Biochemist: This site asks an antibody to satisfy acidic and basic side chains, a cluster of asparagines and exposed hydrophobic groups, spread over helices and loops. The target is a helix-turn-helix domain protein from Leuconostoc, and the binder is an Fv, numbered sequentially along each chain.

Target sequence: MVTQLLAKLDEIIRFVHKSQLPEVMDKTELAQFLGVGINSVNNYIYSDGFPYIEQPNMKDGYPKKAVQEWIDKNTKFYGR

Starting Fv: VH: EVTLKESGPALVKPTQTLTLTCTFSGFSLDIPYISVGWIRQPPGKALEWLANINAKDTKLYNPSLKNRLTISKDTSKNQVVLTMTNMDPVDTATYYCARRESPKLDVWGQGTMVTVSS VL: DIQMTQSPSSLSASVGDRVTITCLASEDVLLDLAWYQQKPGKAPKLLIYAADRLESGVPSRFSGSGSGTDYTLTISSLQPEDFATYYCQQSLATPTTFGGGTKVEIK

This is the structural model for those sequences.
């Protein structure tokens, strides 16, 4: 019971953190949004067609809505 | 097969404007995550990034050279053009165009040597 | 701008040697680090991207490692065709910047 409650609280905390991310994320924020480390986020960034925007005199940006759409488009289901 | 090729003058006099053309094939500059950039290399020295242009006409320039550089594209001809004003002998270098796919420069042209002297 | 410092500036090695080249960034580049090989009179060729990812068609004797500010290119068994100059590049921030290069020469 306590262990299951702590897991539920953890899920709620992660959801709140994702909703607080800016609409155009940097690489660290993208990793947080996806729930992965910096090395693993490169699996997304270097994938064909992964959304980004180039920004003058700044780091590349990752629009949250575009990233979510990319996830939705690339979601696969186990066959039955 | 993806290829890029630089063309332009081999010799330019000081104060003149350099115009370089990158002609590419095997891809279109209408794909949102692709850009074409220019990099130069003075003889025996390190590479220096100059500019990028993407499908949405977003132009990025090296701040140290911003007032001297103009980049443009002609998507119907598969060309990217770099213009650099007020050339000086220190600008003598090999100039490359390259394709940027995401953060990597995966395909480079062969380069064109530009010498700036009287 | 993020400065990239390579060491050594040159080295001499024999065929079969293990060669290690170091790249130091002035700030964390979050694994957005590439390695290029350049032979005299030729364009750079991408070897490694994202710090440790091998570009298609590059021999497996090339490998990359590191994190934060410190990155390494390793050639596990040097071949005659590997005598060249090697450059690192950070692609985290604009302007993208390159290291000064490391020339690998025949001993």
């Amino acid at each position: 019971m306590v262990t299951q409650l702590l897991a539920k609280l953890d899920e709620i905390i992660r959801f709140v953190h994702k909703s607080q991310l800016p609409e155009v994320m940097d690489k660290t924020e993208l990793a947080q949004f996806l729930g992965v480390g910096i090395n693993s986020v490169n699996n997304y960034i270097y994938s064909d067609g992964f959304p980004y925007i180039e920004q003058p005199n700044m780091k590349d940006g990752y629009p949250k809505k575009a990233v979510q759409e990319w996830i939705d488009k690339n979601t696969k289901f186990y066959g039955r | 097969e993806v290829t890029l090729k630089e063309s332009g003058p081999a010799l330019v006099k000081p104060t003149q404007t350099l115009t370089l053309t990158c002609t590419f094939s095997g891809f279109s500059l209408d794909i949102p995550y692709i850009s074409v950039g220019w990099i130069r290399q003075p003889p025996g020295k390190a590479l220096e990034w100059l500019a990028n242009i993407n499908a949405k006409d977003t132009k990025l320039y090296n701040p140290s050279l911003k007032n001297r550089l103009t980049i443009s594209k002609d998507t119907s001809k598969n060309q990217v053009v770099l213009t650099m004003t007020n050339m000086d002998p220190v600008d003598t270098a090999t100039y490359y165009c390259a394709r940027r796919e995401s953060p990597k420069l995966d395909v480079w042209g062969q380069g064109t040597m530009v010498t700036v002297s009287s | 701008d993020i400065q990239m410092t390579q060491s050594p500036s040159s080295l001499s090695a024999s065929v079969g040697d293990r060669v290690t080249i170091t790249c130091l960034a002035s700030e964390d580049v979050l694994l957005d680090l590439a390695w290029y090989q350049q032979k005299p009179g030729k364009a750079p060729k991408l070897l490694i991207y994202a710090a440790d990812r091998l570009e298609s068609g590059v021999p497996s004797r090339f490998s990359g490692s590191g994190s934060g500010t410190d990155y390494t290119l390793t050639i596990s068994s040097l071949q005659p065709e590997d005598f060249a100059t090697y450059y690192c590049q950070q692609s985290l921030a604009t302007p993208t910047t390159f290291g000064g290069g490391t020339k690998v020469e025949i001993k």

Structural biologist: None of these antibodies has been made or assayed, so every structure and binding effect is a prediction.

Biochemist: The starting Fv is our reference until a candidate beats it. Describe how the light-chain L30W variant binds in comparison.

Structural biologist: It is predicted to bind more weakly. The leucine rests against target K27 and I38, and its backbone hydrogen-bonds to K27. The tryptophan variant cannot be placed reliably, so I can only infer that the indole is too bulky there.

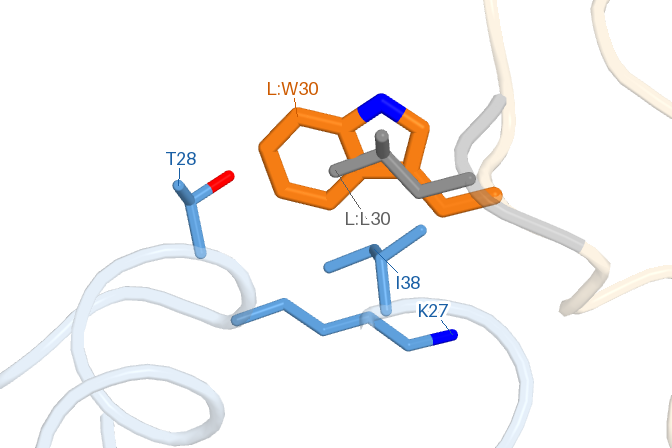
Light-chain L30W, with the old side chain gray, the new one orange, and target K27, T28 and I38 blue. Only one of the repeated predictions is pictured each time, with dashes for its possible hydrogen bonds; the text goes by what most predictions agree on, which may be fewer bonds.

Biochemist: Does light-chain R53F reduce the hold on the target?

Structural biologist: Yes, the predicted hold is greatly reduced. The arginine hydrogen-bonds to target N39 and N43, including the N39 backbone, and lies against N42. The variant's binding geometry is uncertain, but a phenyl ring has no donors to replace those bonds.

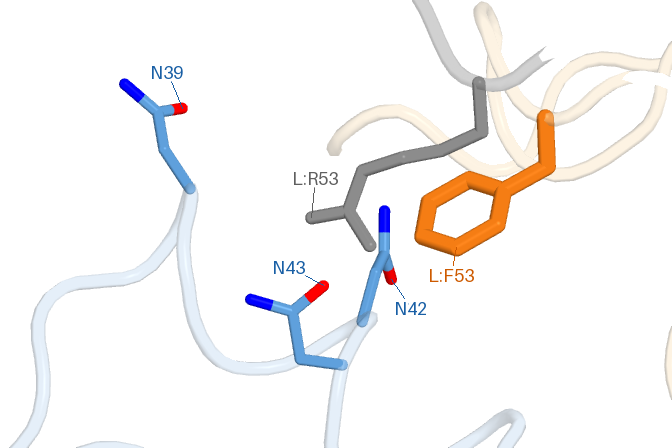
Light-chain R53F beside target N39, N42 and N43.

Biochemist: Does light-chain R53S leave binding unchanged?

Structural biologist: No, computed binding drops sharply, again without a dependable structure. Serine is polar, but probably too short to span the asparagines as arginine does. With both a ring and a small hydroxyl faring badly, losing arginine's hydrogen bonds is the likely common cause.

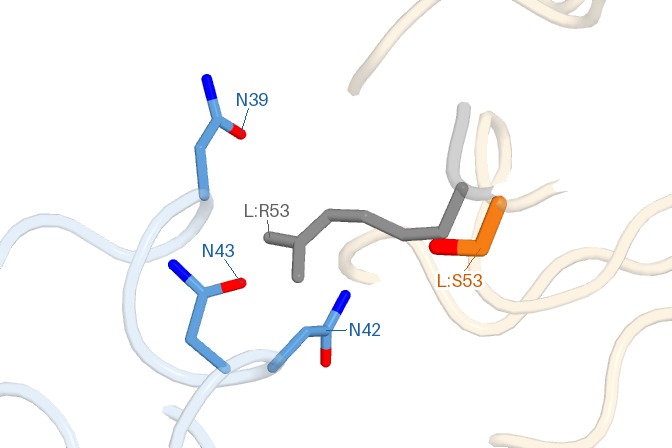
Light-chain R53S beside target N39, N42 and N43.

Biochemist: How does light-chain L31G compare with the reference?

Structural biologist: It is expected to bind about equally well. The leucine contacts target I38 and N39, whereas glycine only grazes K27 and N42. Heavy-chain L60 picks up contact with target Q55, which may offset the loss. The reference keeps its leucine.

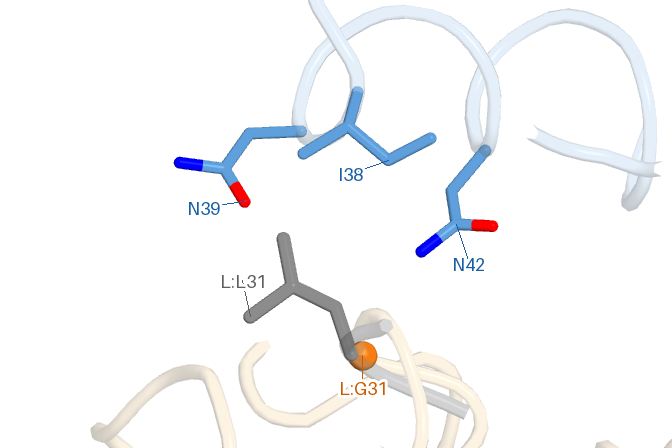
Light-chain L31G with target I38, N39 and N42.

Biochemist: Does heavy-chain Y33M/light-chain A50R loosen the hold?

Structural biologist: Yes, the modelled hold is far weaker. The tyrosine lies on target G49 and makes a backbone hydrogen bond to Y52, while the alanine fits against target N42 and Y46. Arginine might crowd that spot, but with two mutations and no trustworthy structure, neither can be singled out.

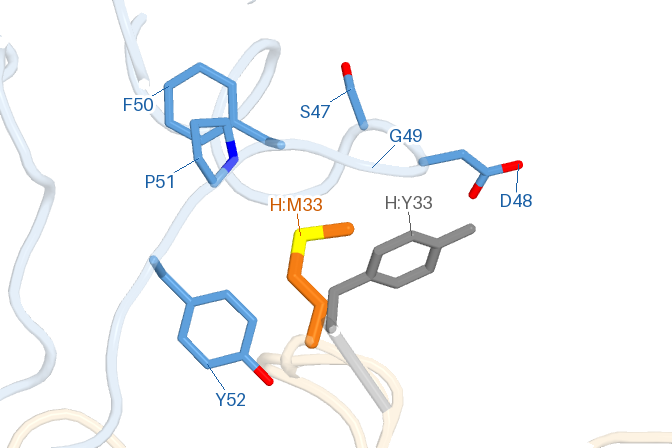
Heavy-chain Y33M, overlaid on the earlier design's pose, near target D48, G49 and Y52.

Biochemist: Is binding unchanged by light-chain D32W?

Structural biologist: No, predicted binding falls steeply. The aspartate forms a salt bridge with target K27 and a hydrogen bond with Y46. Where tryptophan would settle is unclear, but it removes the charge and adds considerable bulk, either of which could disrupt that polar junction.

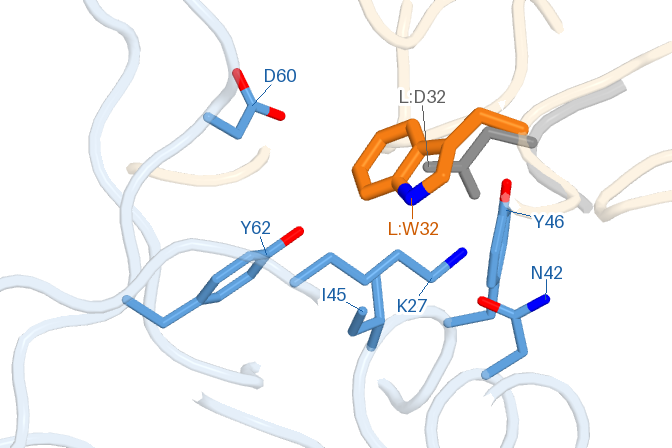
Light-chain D32W, overlaid on the earlier design's pose, near target K27, Y46 and D60.

Biochemist: Describe how heavy-chain R100K binds relative to the reference.

Structural biologist: It is predicted to bind more tightly and becomes the reference. In CDR-H3, arginine pairs with target E54 and D60, while lysine keeps only the E54 bridge. Elsewhere, heavy-chain L60 and P63 gain contact with target Q55 and N57, respectively, and light-chain T94 gains a backbone hydrogen bond with N57. The slimmer cation may let this target loop settle closer.

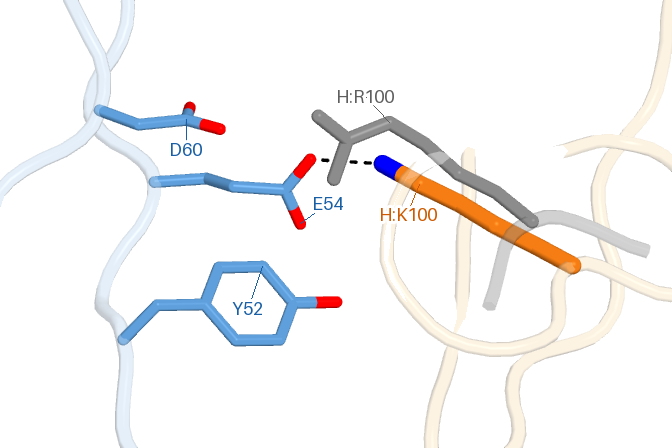
Heavy-chain R100K with target Y52, E54 and D60.

Biochemist: On that background, does light-chain L31G reduce the hold?

Structural biologist: Yes, the computed hold is reduced. Glycine again gives up the packing on target I38 and N39, although heavy-chain N52 gains a hydrogen bond to target E54. The reference already has the Q55 contact that accompanies this mutation in the starting Fv, so perhaps that compensation is no longer available.

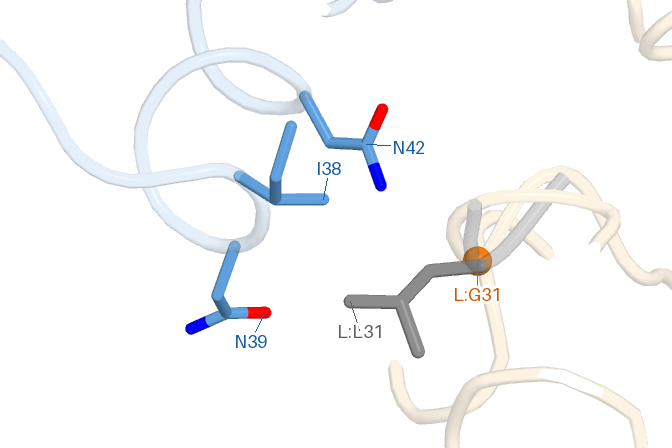
Light-chain L31G near target I38, N39 and N42.

Biochemist: Does light-chain A93R leave binding as it is?

Structural biologist: No, expected binding goes down a long way. This CDR-L3 alanine sits against target K59. The variant has no reliable placement, but a long cation beside a lysine could bring both crowding and repulsion.

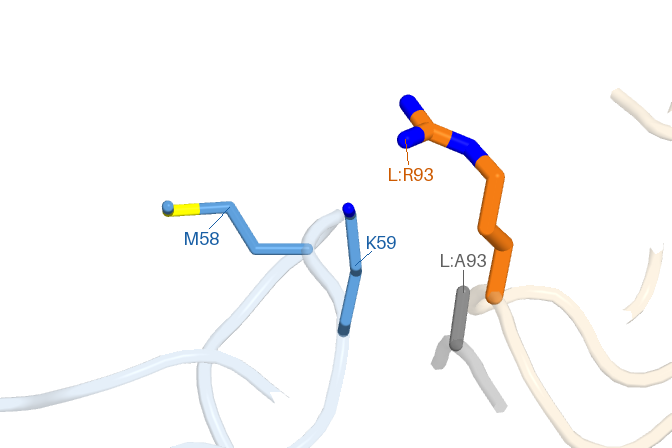
Light-chain A93R beside target M58 and K59.

Biochemist: How does light-chain R53F compare with the current reference?

Structural biologist: It is predicted to bind far more weakly here too, and its geometry remains unresolved. The reference arginine still hydrogen-bonds to target N39 and N43, so the CDR-H3 mutation apparently does not make those bonds dispensable.

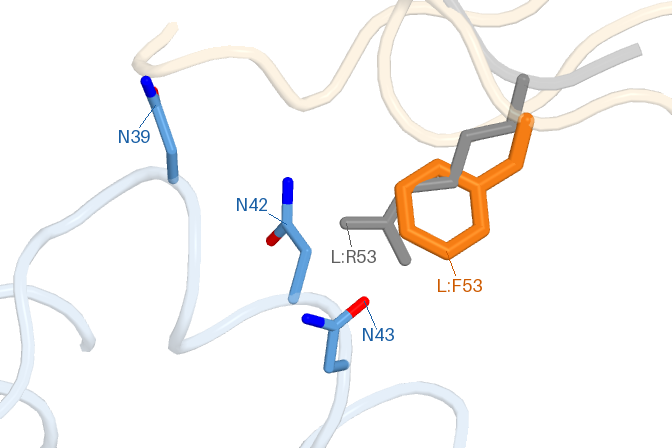
Light-chain R53F with target N39, N42 and N43.

Biochemist: Does light-chain L30Y/A93M weaken the hold?

Structural biologist: Yes, the modelled hold is much weaker. The leucine contacts target K27 and I38, and the alanine contacts target K59. Both replacements are larger, echoing the other mutations at these positions, but there is no dependable structure to show whether one or both fit poorly.

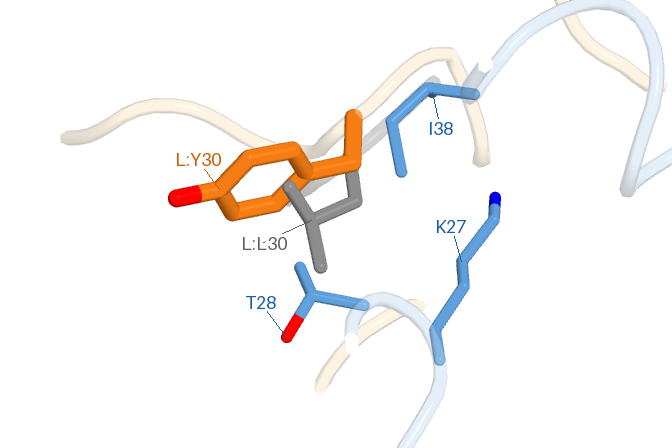
Light-chain L30Y beside target K27, T28 and I38.

Biochemist: Does heavy-chain E101R/light-chain L92I leave binding unchanged?

Structural biologist: No, predicted binding rises greatly, and both mutations enter the reference. The glutamate puts a negative charge near target D48, and arginine turns that into a salt bridge. The isoleucine keeps leucine's backbone hydrogen bond with target D60 but loses its packing against K27 and K59. Charge reversal is an appealing explanation, though no candidate separates the two mutations.

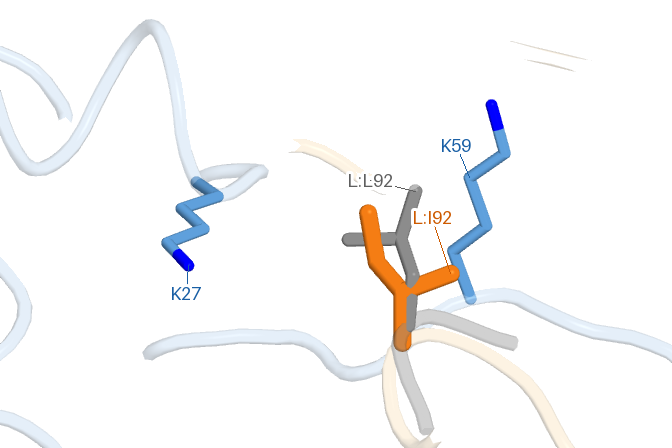
Light-chain L92I with target K27 and K59.

Biochemist: Describe how heavy-chain P103K binds compared with that reference.

Structural biologist: It is computed to bind more tightly, and it is carried forward. Proline contacts target Y46. Lysine lays its hydrocarbon stem against target I45 and Y46, while its amine forms a salt bridge with D60 and a hydrogen bond with Y62. That dual character seems to suit a hydrophobic patch with a polar rim. Light-chain D52 also gains a hydrogen bond to target N39, and light-chain I92 gains contact with target K59.

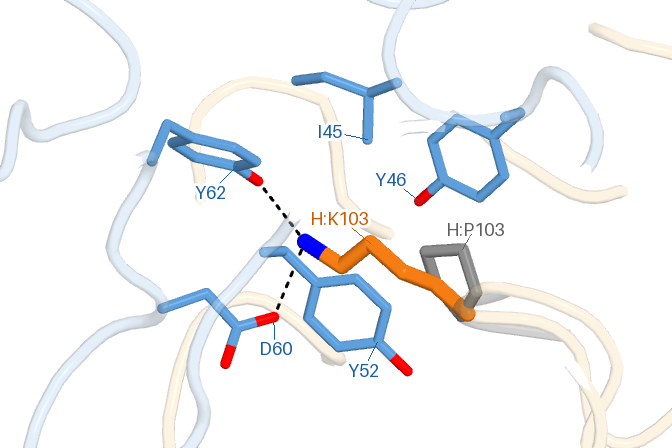
Heavy-chain P103K among target I45, Y46, D60 and Y62.

Biochemist: Does heavy-chain K103L/light-chain P95H reduce the hold?

Structural biologist: Yes, the predicted hold is greatly reduced. Leucine still covers target I45 and Y46 but loses the bonds to D60 and Y62. The proline only brushes target N57, and histidine finds no lasting contact. Other contacts shift too: light-chain T94 gains hydrogen bonds, while light-chain D52 loses its bond and heavy-chain L60 and P63 lose some packing. The missing amine may matter, but so may the histidine.

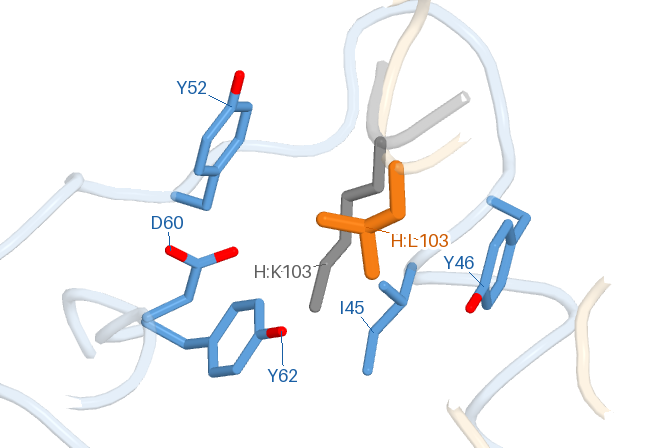
Heavy-chain K103L among target I45, Y46, D60 and Y62.

Biochemist: Is binding unchanged with light-chain S91M?

Structural biologist: Yes, modelled binding is essentially unchanged. Serine and methionine both merely skim target Y46 and D60, so the longer side chain appears to add little. Light-chain L31 gains a backbone hydrogen bond to target N42 without evident benefit, and the serine stays.

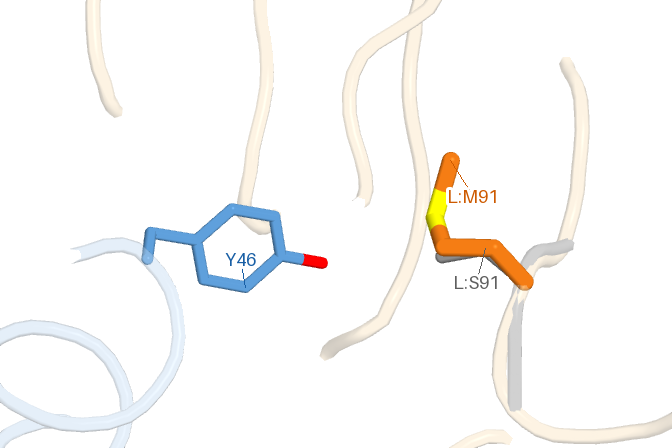
Light-chain S91M near target Y46.

Biochemist: How does heavy-chain K103I/light-chain D32S compare with the reference?

Structural biologist: It is expected to bind more weakly. Isoleucine contacts target I45, Y46 and additionally Y52, but gives up lysine's bonds to D60 and Y62. Serine hydrogen-bonds to target K27, without aspartate's salt bridge or its bond to Y46. Each mutation removes a charge pair, so either could contribute.

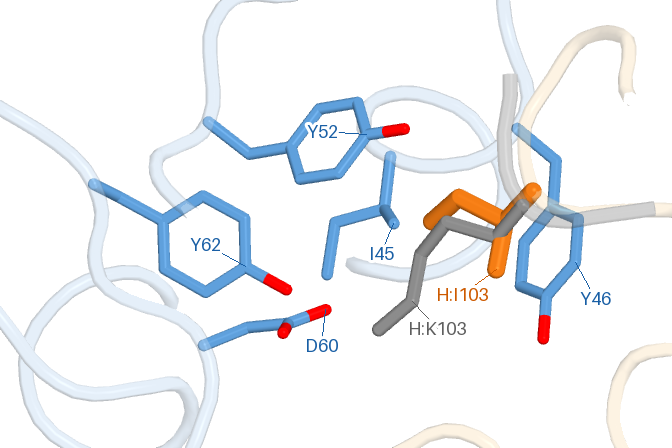
Heavy-chain K103I among target I45, Y46, Y52, D60 and Y62.

Biochemist: Does heavy-chain Y33V loosen the hold?

Structural biologist: No, the predicted hold is about the same. In the reference, this CDR-H1 tyrosine lies against target D48 and G49. Valine keeps only the G49 contact, suggesting that the ring contributes little here. The mutation is not carried forward.

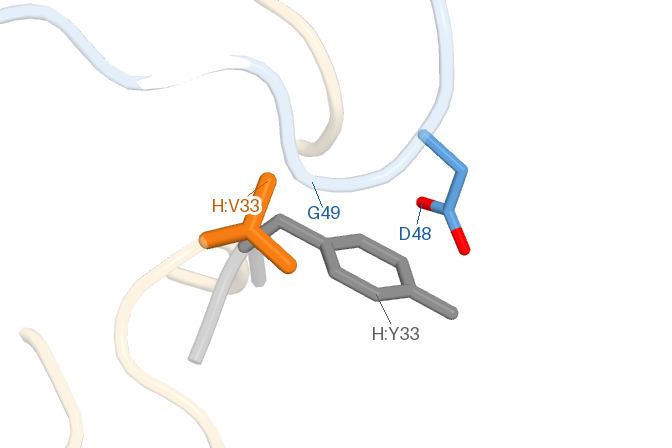
Heavy-chain Y33V beside target D48 and G49.

Biochemist: Which candidate ranks highest overall?

Structural biologist: The one with heavy-chain R100K/E101R/P103K and light-chain L92I. It is predicted to bind far better than the starting Fv, and its interface is modelled with confidence.

Final Fv: VH: EVTLKESGPALVKPTQTLTLTCTFSGFSLDIPYISVGWIRQPPGKALEWLANINAKDTKLYNPSLKNRLTISKDTSKNQVVLTMTNMDPVDTATYYCARKRSKKLDVWGQGTMVTVSS VL: DIQMTQSPSSLSASVGDRVTITCLASEDVLLDLAWYQQKPGKAPKLLIYAADRLESGVPSRFSGSGSGTDYTLTISSLQPEDFATYYCQQSIATPTTFGGGTKVEIK

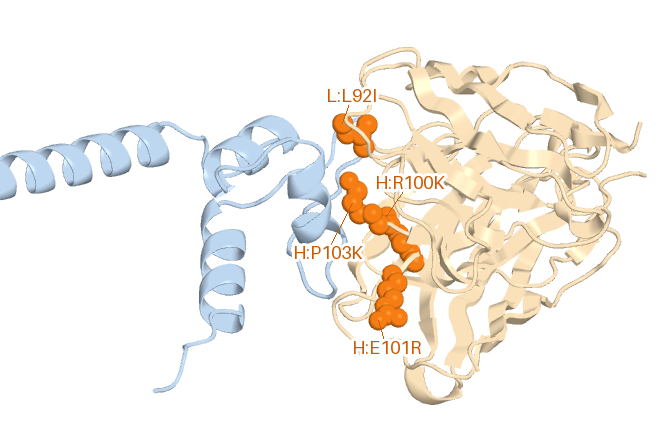
The whole final complex, with the target pale blue, the binder pale orange and the side chains that differ from the start as orange spheres.

Biochemist: What does this target want from a binder?

Structural biologist: The predictions favor a cationic CDR-H3 facing the acidic loop residues: heavy-chain K100, R101 and K103 pair with target E54, D48 and D60, respectively, although the evidence for R101 is shared with light-chain I92. Shape seems to matter alongside charge, since lysine outranks arginine at heavy-chain position 100, and at 103 it combines packing with polar bonds.

On the light chain, they favor the long hydrogen-bond donor R53 at the target's asparagines and the acidic D32 at target K27 and Y46. They also favor leucines at light-chain positions 30 and 31 against target I38, and a small residue at light-chain 93 beside target K59. Heavy-chain 33 tolerates valine, and light-chain 91 tolerates methionine.

They argue against aromatic bulk at light-chain 30, 32 or 53, serine at 53 and arginine at 93. Purely hydrophobic replacements for heavy-chain K103 also look unfavorable, though those appear only alongside a second mutation.